Engineer: The target is ribosome maturation factor RimP from Candidatus Phosphoribacter hodrii: MQASLVRSIVEAPLAAVDLVVEDVTVTAAGRRSVVRIAVDRSLAGLANTDTTSFVAPLSLDEVADATRVVDAALDSDTRVGNAPYVLEVSSPGVDRPLTQPRHLRRNVGRLVRLRLLDGAERSGRIASVSDLVIVLTPDPAADPAATATGPVEIPVDQVRDGRVIIEFGRIDEVDLDDTDAEIDETDETDETDDTGELDETDETDDELDEPSSEEG

The starting minibinder is: DDDDDDSSNLIYFYFELYGPDNGEYYNAAVILKKPGEDDELDEEEEEELLEKFKKRYEEYYEKLLSQ

Predicted structure:
Amino acid sequence: MQASLVRSIVEAPLAAVDLVVEDVTVTAAGRRSVVRIAVDRSLAGLANTDTTSFVAPLSLDEVADATRVVDAALDSDTRVGNAPYVLEVSSPGVDRPLTQPRHLRRNVGRLVRLRLLDGAERSGRIASVSDLVIVLTPDPAADPAATATGPVEIPVDQVRDGRVIIEFGRIDEVDLDDTDAEIDETDETDETDDTGELDETDETDDELDEPSSEEG
Amino acid sequence: DDDDDDSSNLIYFYFELYGPDNGEYYNAAVILKKPGEDDELDEEEEEELLEKFKKRYEEYYEKLLSQ
Repeated sequence: MQASLVRSIVEAPLAAVDLVVEDVTVTAAGRRSVVRIAVDRSLAGLANTDTTSFVAPLSLDEVADATRVVDAALDSDTRVGNAPYVLEVSSPGVDRPLTQPRHLRRNVGRLVRLRLLDGAERSGRIASVSDLVIVLTPDPAADPAATATGPVEIPVDQVRDGRVIIEFGRIDEVDLDDTDAEIDETDETDETDDTGELDETDETDDELDEPSSEEG
Repeated sequence: DDDDDDSSNLIYFYFELYGPDNGEYYNAAVILKKPGEDDELDEEEEEELLEKFKKRYEEYYEKLLSQ
């Protein structure tokens, strides 16, 4: 099964639910293929004059729905065949390079670092993206390397590429069905309190209350 | 919203990174385990597959933290 075939099968069904295909890869994993499809929200419904509205990243439920759309499309196309595969559908990685104005537009509100054609770098929070100009605002609390004191306008045609500067806030646990969802053993796992409480419960209330209740 | 009959075939990865509107999600992934015709994943094969995906997403997360 080839990535180009997979893309050709799933593009239209995904477009019908306002999603676009960002990438398709097919790799071997033992006796199965792993079919990886990155999807993102379509901008087709966004007015061209809307340069500032937030574009929400895909939710887990939206990715799950996209997975079902892709699965149905692949199941119905006889060119796919019956060989076993694993299907992985995901939103794009936050570390992807932003090489087109549309990529930057999806990231309005994010901190970015842009590389310009002249070799200069600019960083800031994307305030707006039009066909002609990107506006960055400084955020020195979130980006200590910020040097600008106010909004900076950058012509779109001067940008080589950009990358999101990741802002750490809250990190949720990964939720895996029937597996340990705690990939990161940080604060939300709190391994000491939960396990210790079970042992203490066995020693204290349920058993002691029943024997002592006879004095009534 | 309470149709959970597909949970045994699906594995979810879900990352929440801080953004300007608080609690925005940057990455989500769903993996559908699809056996061949009469071929079922055995328990060992399924565990190996899940461990590979879990490890890959752990490595991705660590890469993001080292940015």

Analyst: All structures and substitution effects here are computed predictions, not measurements.

Engineer: What does changing binder Asp2 to Tyr do?

Analyst: The modelled interaction gets weaker. Neither residue keeps hold of the target from this loop. The pose shifts and binder Asp39 gains a backbone hydrogen bond to target Arg32, so the contacts don't explain the loss.

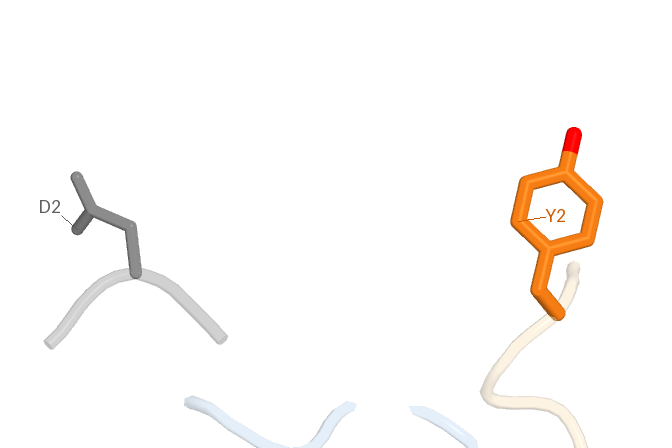
Asp2 to Tyr, with the old side chain gray and the new orange; target residues, otherwise blue, are too distant to appear. The close-ups each come from a single predicted structure, whose polar contacts are dashed; a bond that most other predictions lack is treated as absent in the text.

Engineer: What about Leu64 to Lys, in the binder's helix?

Analyst: That design is predicted to bind far more weakly. Leucine rests against target Val94, Asp95 and Ile166, while lysine leaves no reliable pose. A charge probably suits this largely hydrophobic patch poorly.

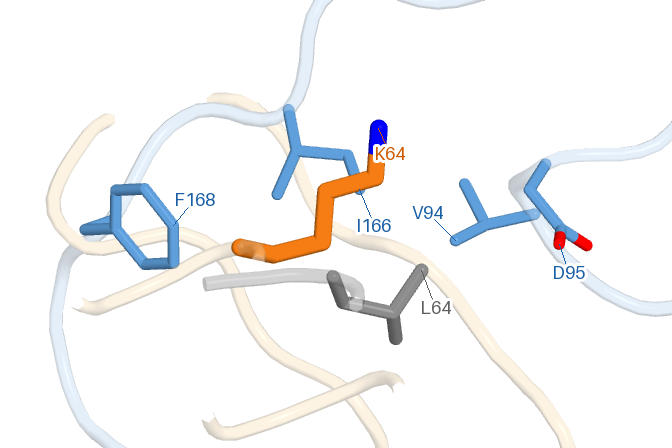
Leu64 to Lys, overlaid on the earlier pose beside target Val94, Asp95 and Ile166.

Engineer: And Leu64 to Met?

Analyst: Predicted binding weakens, though less than with lysine. Methionine keeps target Ile166 but loses Val94 and Asp95 as the pose shifts. Leucine's branched shape seems to matter along with its hydrophobicity.

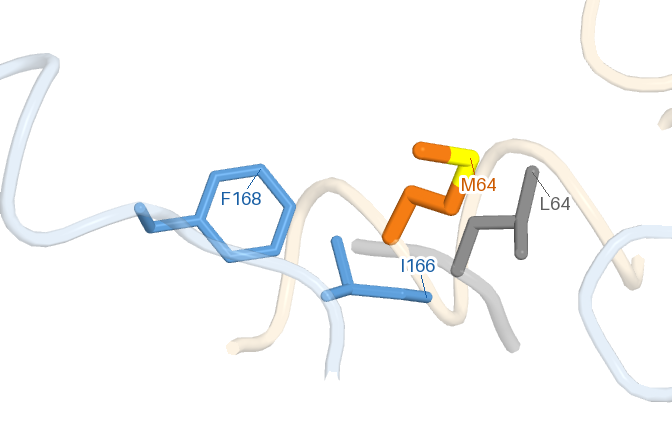
Leu64 to Met, near target Ile166 and Phe168.

Engineer: Suppose the binder takes Tyr12 to Arg, Tyr26 to Asn, Tyr61 to Trp and Leu65 to Phe together.

Analyst: The modelled interaction gets much weaker, with no dependable pose. Strand residues Tyr12 and Tyr26 originally graze the target around Leu60 and Pro92, respectively. In the helix, Tyr61 brushes target Ile171 and Leu65 meets target Phe168. Lost aromatic packing or added bulk could be responsible.

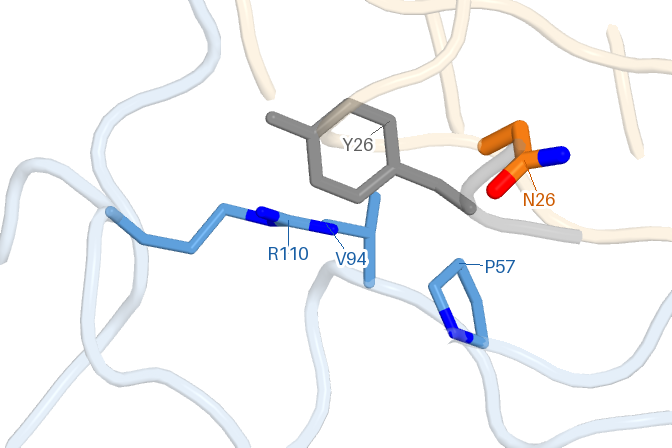
Tyr26 to Asn, overlaid on the earlier pose with target Pro57, Val94 and Arg110.

Engineer: How does Ile11 to Lys fare, in a binder loop?

Analyst: It is predicted to bind more weakly. The pose moves, but neither residue has a lasting target contact, so the cause is unclear.

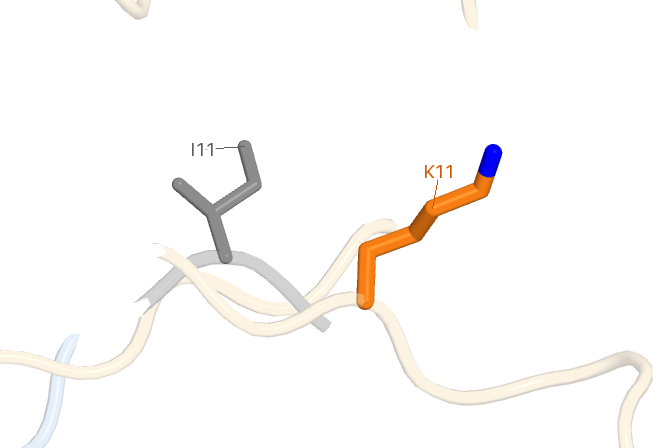
Ile11 to Lys, with no target residue close enough to draw.

Engineer: What about Glu16 to Leu, Pro20 to Leu, Glu45 to Leu and Lys63 to Arg?

Analyst: Expected binding falls sharply, and the binder's placement becomes uncertain. Its helix originally forms salt bridges from Glu45 to target Arg31 and Arg32, and from Lys63 to target Asp95. Binder Glu16 and Pro20 make little or no contact. Leucine cannot replace Glu45's charge, which may contribute.

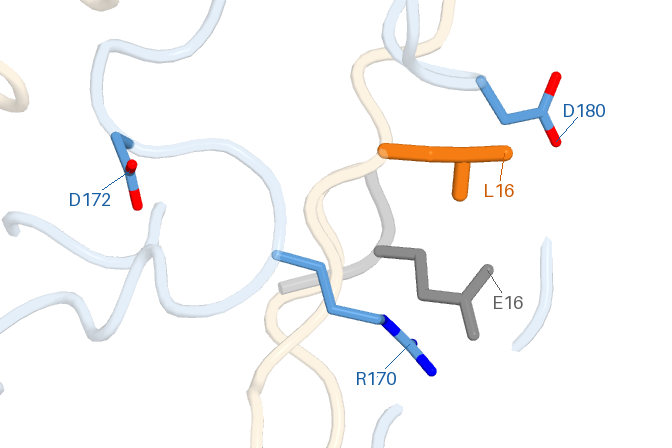
Glu16 to Leu, with target Arg170, Asp172 and Asp180.

Engineer: And binder Asp39 to Ala alone?

Analyst: The modelled interaction weakens. This loop aspartate skims target Arg31 and Arg32, whereas alanine holds no contact in the shifted pose. Even a loose attraction to those positive charges may be useful.

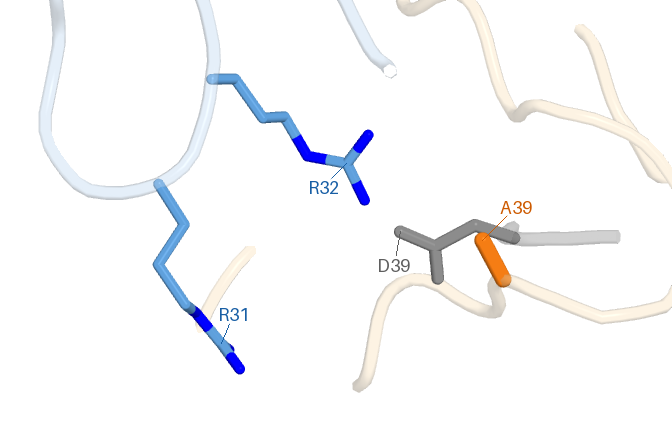
Asp39 to Ala, beside target Arg31 and Arg32.

Engineer: What happens with Tyr14 to Arg, on the binder's first strand?

Analyst: Weaker binding is predicted. Both side chains lie against target Leu60, but the pose changes. Binder Tyr60 gains target Gly93, while binder Ala29 and Ile31 lose target Ser90 and Glu88. The cost may lie in loosening the second strand.

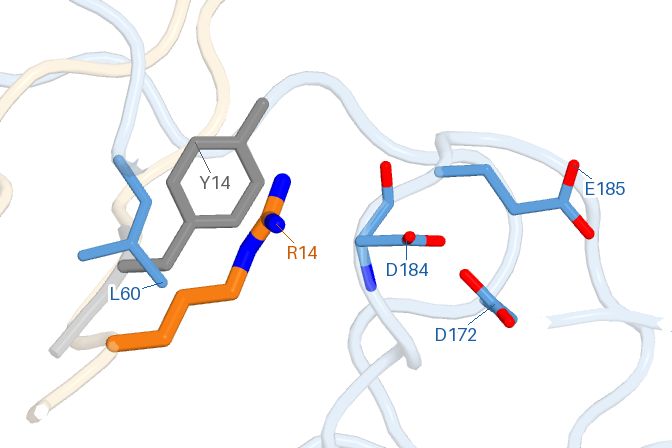
Tyr14 to Arg, with target Leu60, Asp172, Asp184 and Glu185.

Engineer: How about Asp3 to Ile, Tyr12 to Trp, Asn27 to Tyr and Tyr61 to Lys?

Analyst: This design is predicted to bind more weakly. Trp12 gains packing against target Leu60 and Glu185, and Tyr27 trades asparagine's hydrogen bond to the target Pro92 backbone for contact with Ser90. Ile3 and Lys61 make no stable contact, and binder Tyr57 loses its hydrogen bond to target Glu88. The lost bonds may outweigh the added packing.

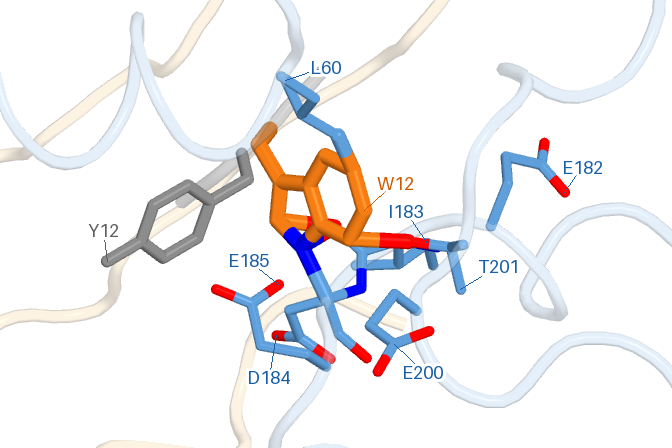
Tyr12 to Trp, with target residues including Leu60 and Glu185.

Engineer: And Tyr18 to Phe, Pro20 to Ala, Ala29 to Tyr and Glu58 to Ile?

Analyst: The modelled interaction becomes far weaker, and no trustworthy pose emerges. Of these binder residues, only Ala29 sits firmly against the target, at Ser90. Tyrosine might crowd the paired strands there, though its effect isn't isolated.

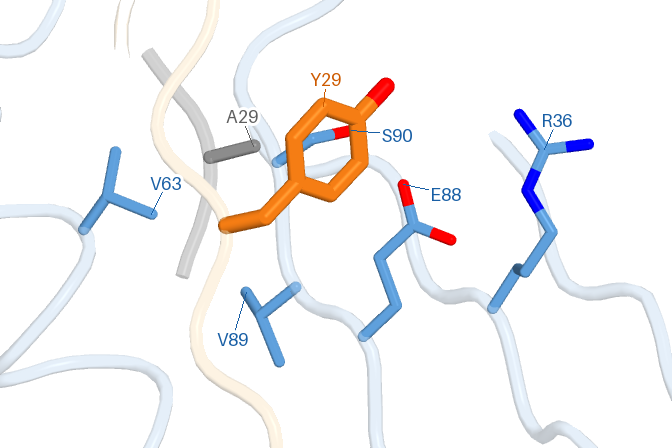
Ala29 to Tyr, overlaid on the earlier pose near target Glu88, Val89 and Ser90.

Engineer: What does Ile31 to Thr do, on the binder's second strand?

Analyst: It greatly weakens predicted binding. Isoleucine lies against target Glu88, while threonine gives no reliable placement. Both branched residues suit strands, so isoleucine's larger nonpolar surface is probably what matters.

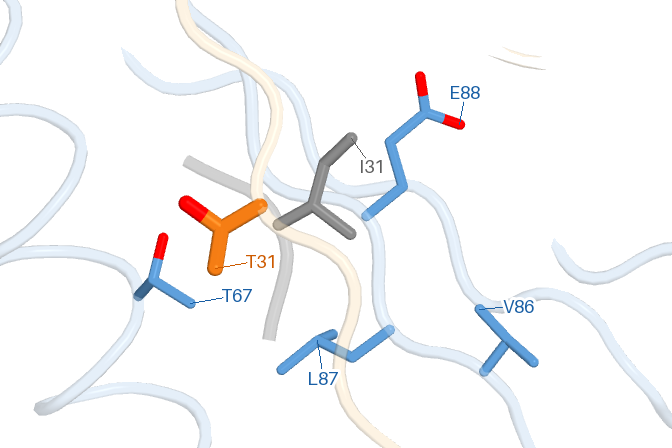
Ile31 to Thr, with target Thr67, Val86, Leu87 and Glu88.

Engineer: Consider Leu10 to Asp, Val30 to Gln, Asp39 to Trp and Glu45 to Trp.

Analyst: Much weaker binding is expected, with the pose uncertain. Binder Val30 pairs backbones with target Val89 and nestles against the target helix at Val63, Ala64 and Thr67. Glutamine may be too long and polar there. The tryptophans also remove negative charges near target Arg31 and Arg32, so blame may be shared.

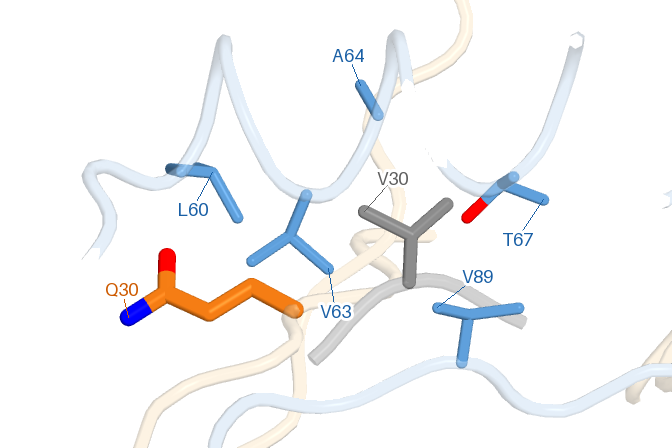
Val30 to Gln, overlaid on the earlier pose by target Val63, Ala64, Thr67 and Val89.

Engineer: What of Tyr18 to Trp, Lys34 to Trp, Glu45 to Gly and Lys54 to Tyr?

Analyst: The modelled interaction gets far weaker, so the starting sequence remains the working design. No clear pose forms. The substitutions remove the charges linking binder Lys34 to target Asp71 and Asp75, and binder Glu45 to target Arg31 and Arg32. That is a plausible cause, and glycine may also destabilize the helix.

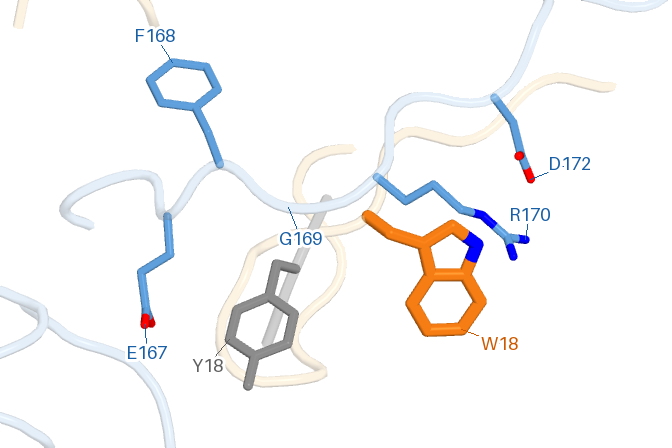
Tyr18 to Trp, overlaid on the earlier pose near target Glu167, Phe168 and Arg170.

Engineer: How about Asp6 to Met, Tyr12 to Trp, Gly19 to Asn and Asn27 to Tyr?

Analyst: This is predicted to bind far more tightly and becomes the working design. Binder loop position 6, previously free, now meets target Thr67 and Arg68. Trp12 settles against target Val86, and Asn19 grazes target Arg170. Tyr27 replaces a hydrogen bond with packing along target Ser90 through Gly93. In the shifted pose, binder Tyr25 gains target Ser59 and Leu60, binder Lys33 gains target Arg32, and binder Leu49 loses target Val86.

Trp12 and Tyr27 also appear in an earlier, losing design, so their value seems to depend on the accompanying substitutions. None can take sole credit.

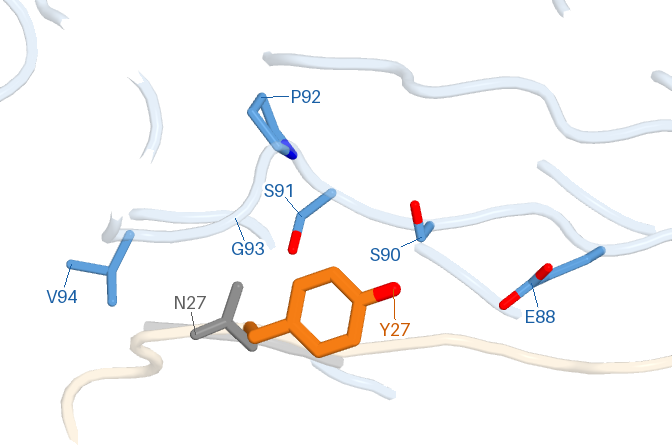
Asn27 to Tyr, alongside target Ser90, Ser91, Pro92 and Gly93.

Engineer: From there, what about Glu16 to Tyr, Glu24 to Asp, Ala29 to Pro and Tyr60 to Glu?

Analyst: Predicted binding drops steeply, leaving no credible pose. Binder Ala29 rests against target Ser90, where proline could distort the strand. Binder Tyr60 hydrogen bonds to target Asp95 and the Val94 backbone, and glutamate could repel that aspartate.

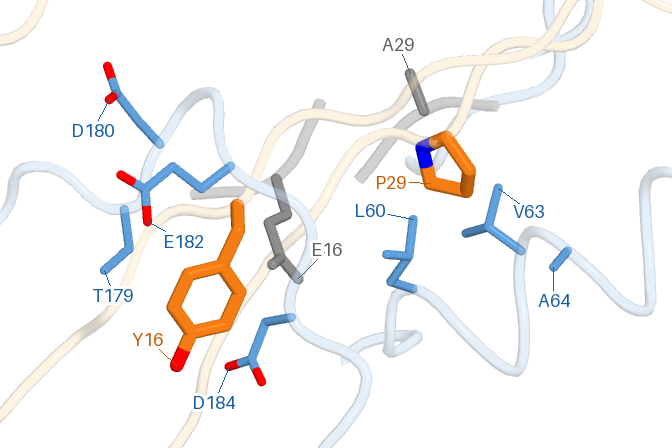
Glu16 to Tyr and Ala29 to Pro, overlaid on the earlier pose with target Leu60, Val63 and Asp184.

Engineer: And Glu37 to Pro, in a loop of the working design?

Analyst: The modelled interaction gets stronger, and the substitution is kept. Proline stays against target Asn82 but loses glutamate's backbone hydrogen bond to it. As the pose shifts, binder Tyr14 gains a hydrogen bond to target Asp178 and binder Glu16 reaches target Leu60, while binder Lys33 and Lys34 let go of target Arg32. Proline may help by stiffening the loop.

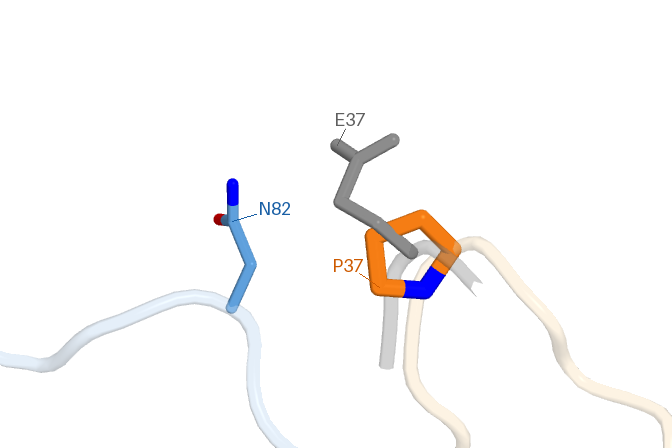
Glu37 to Pro, beside target Asn82.

Engineer: Which design is best overall?

Analyst: The one carrying Met6, Trp12, Asn19, Tyr27 and Pro37, predicted to bind far more tightly than the start: DDDDDMSSNLIWFYFELYNPDNGEYYYAAVILKKPGPDDELDEEEEEELLEKFKKRYEEYYEKLLSQ

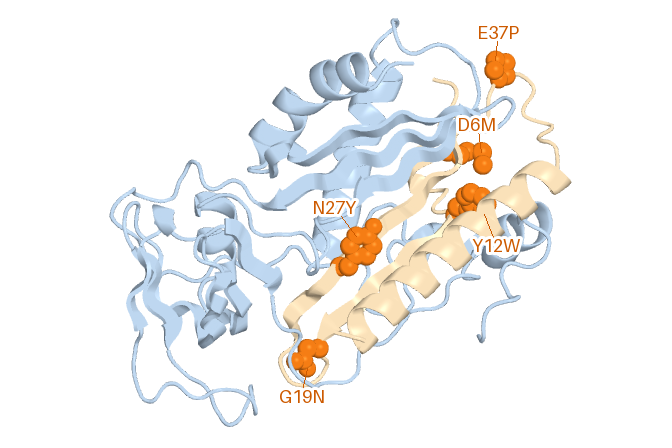
The final complex, with the target pale blue, the binder pale orange and the substituted side chains as orange spheres.

Engineer: What does this target want from a binder?

Analyst: The predictions favor a strand whose backbone pairs with the target's, through binder Tyr26, Ala28, Val30, Leu32 and Lys34 opposite target Val94, Ser91, Val89, Leu87 and Tyr85. Along that binder strand, they favor small side chains at 28 and 29, nonpolar ones at 30 through 32, and a positive charge at 34 facing target Asp71 and Asp75.

In the binder's helix, Arg56 and Tyr57 offer a salt bridge and hydrogen bond to target Glu88, Lys63 and Tyr60 do likewise for target Asp95, and Leu64 covers target Val94 and Ile166. Proline is favored at binder position 37, while aromatic Trp12 and Tyr27 are supported only alongside Met6 and Asn19.

The clearest things to avoid in the binder are polar threonine at 31 and charged lysine at 64. Combined substitutions suggest, less certainly, avoiding bulk or proline at 29 and the loss of charge at 34 or 45.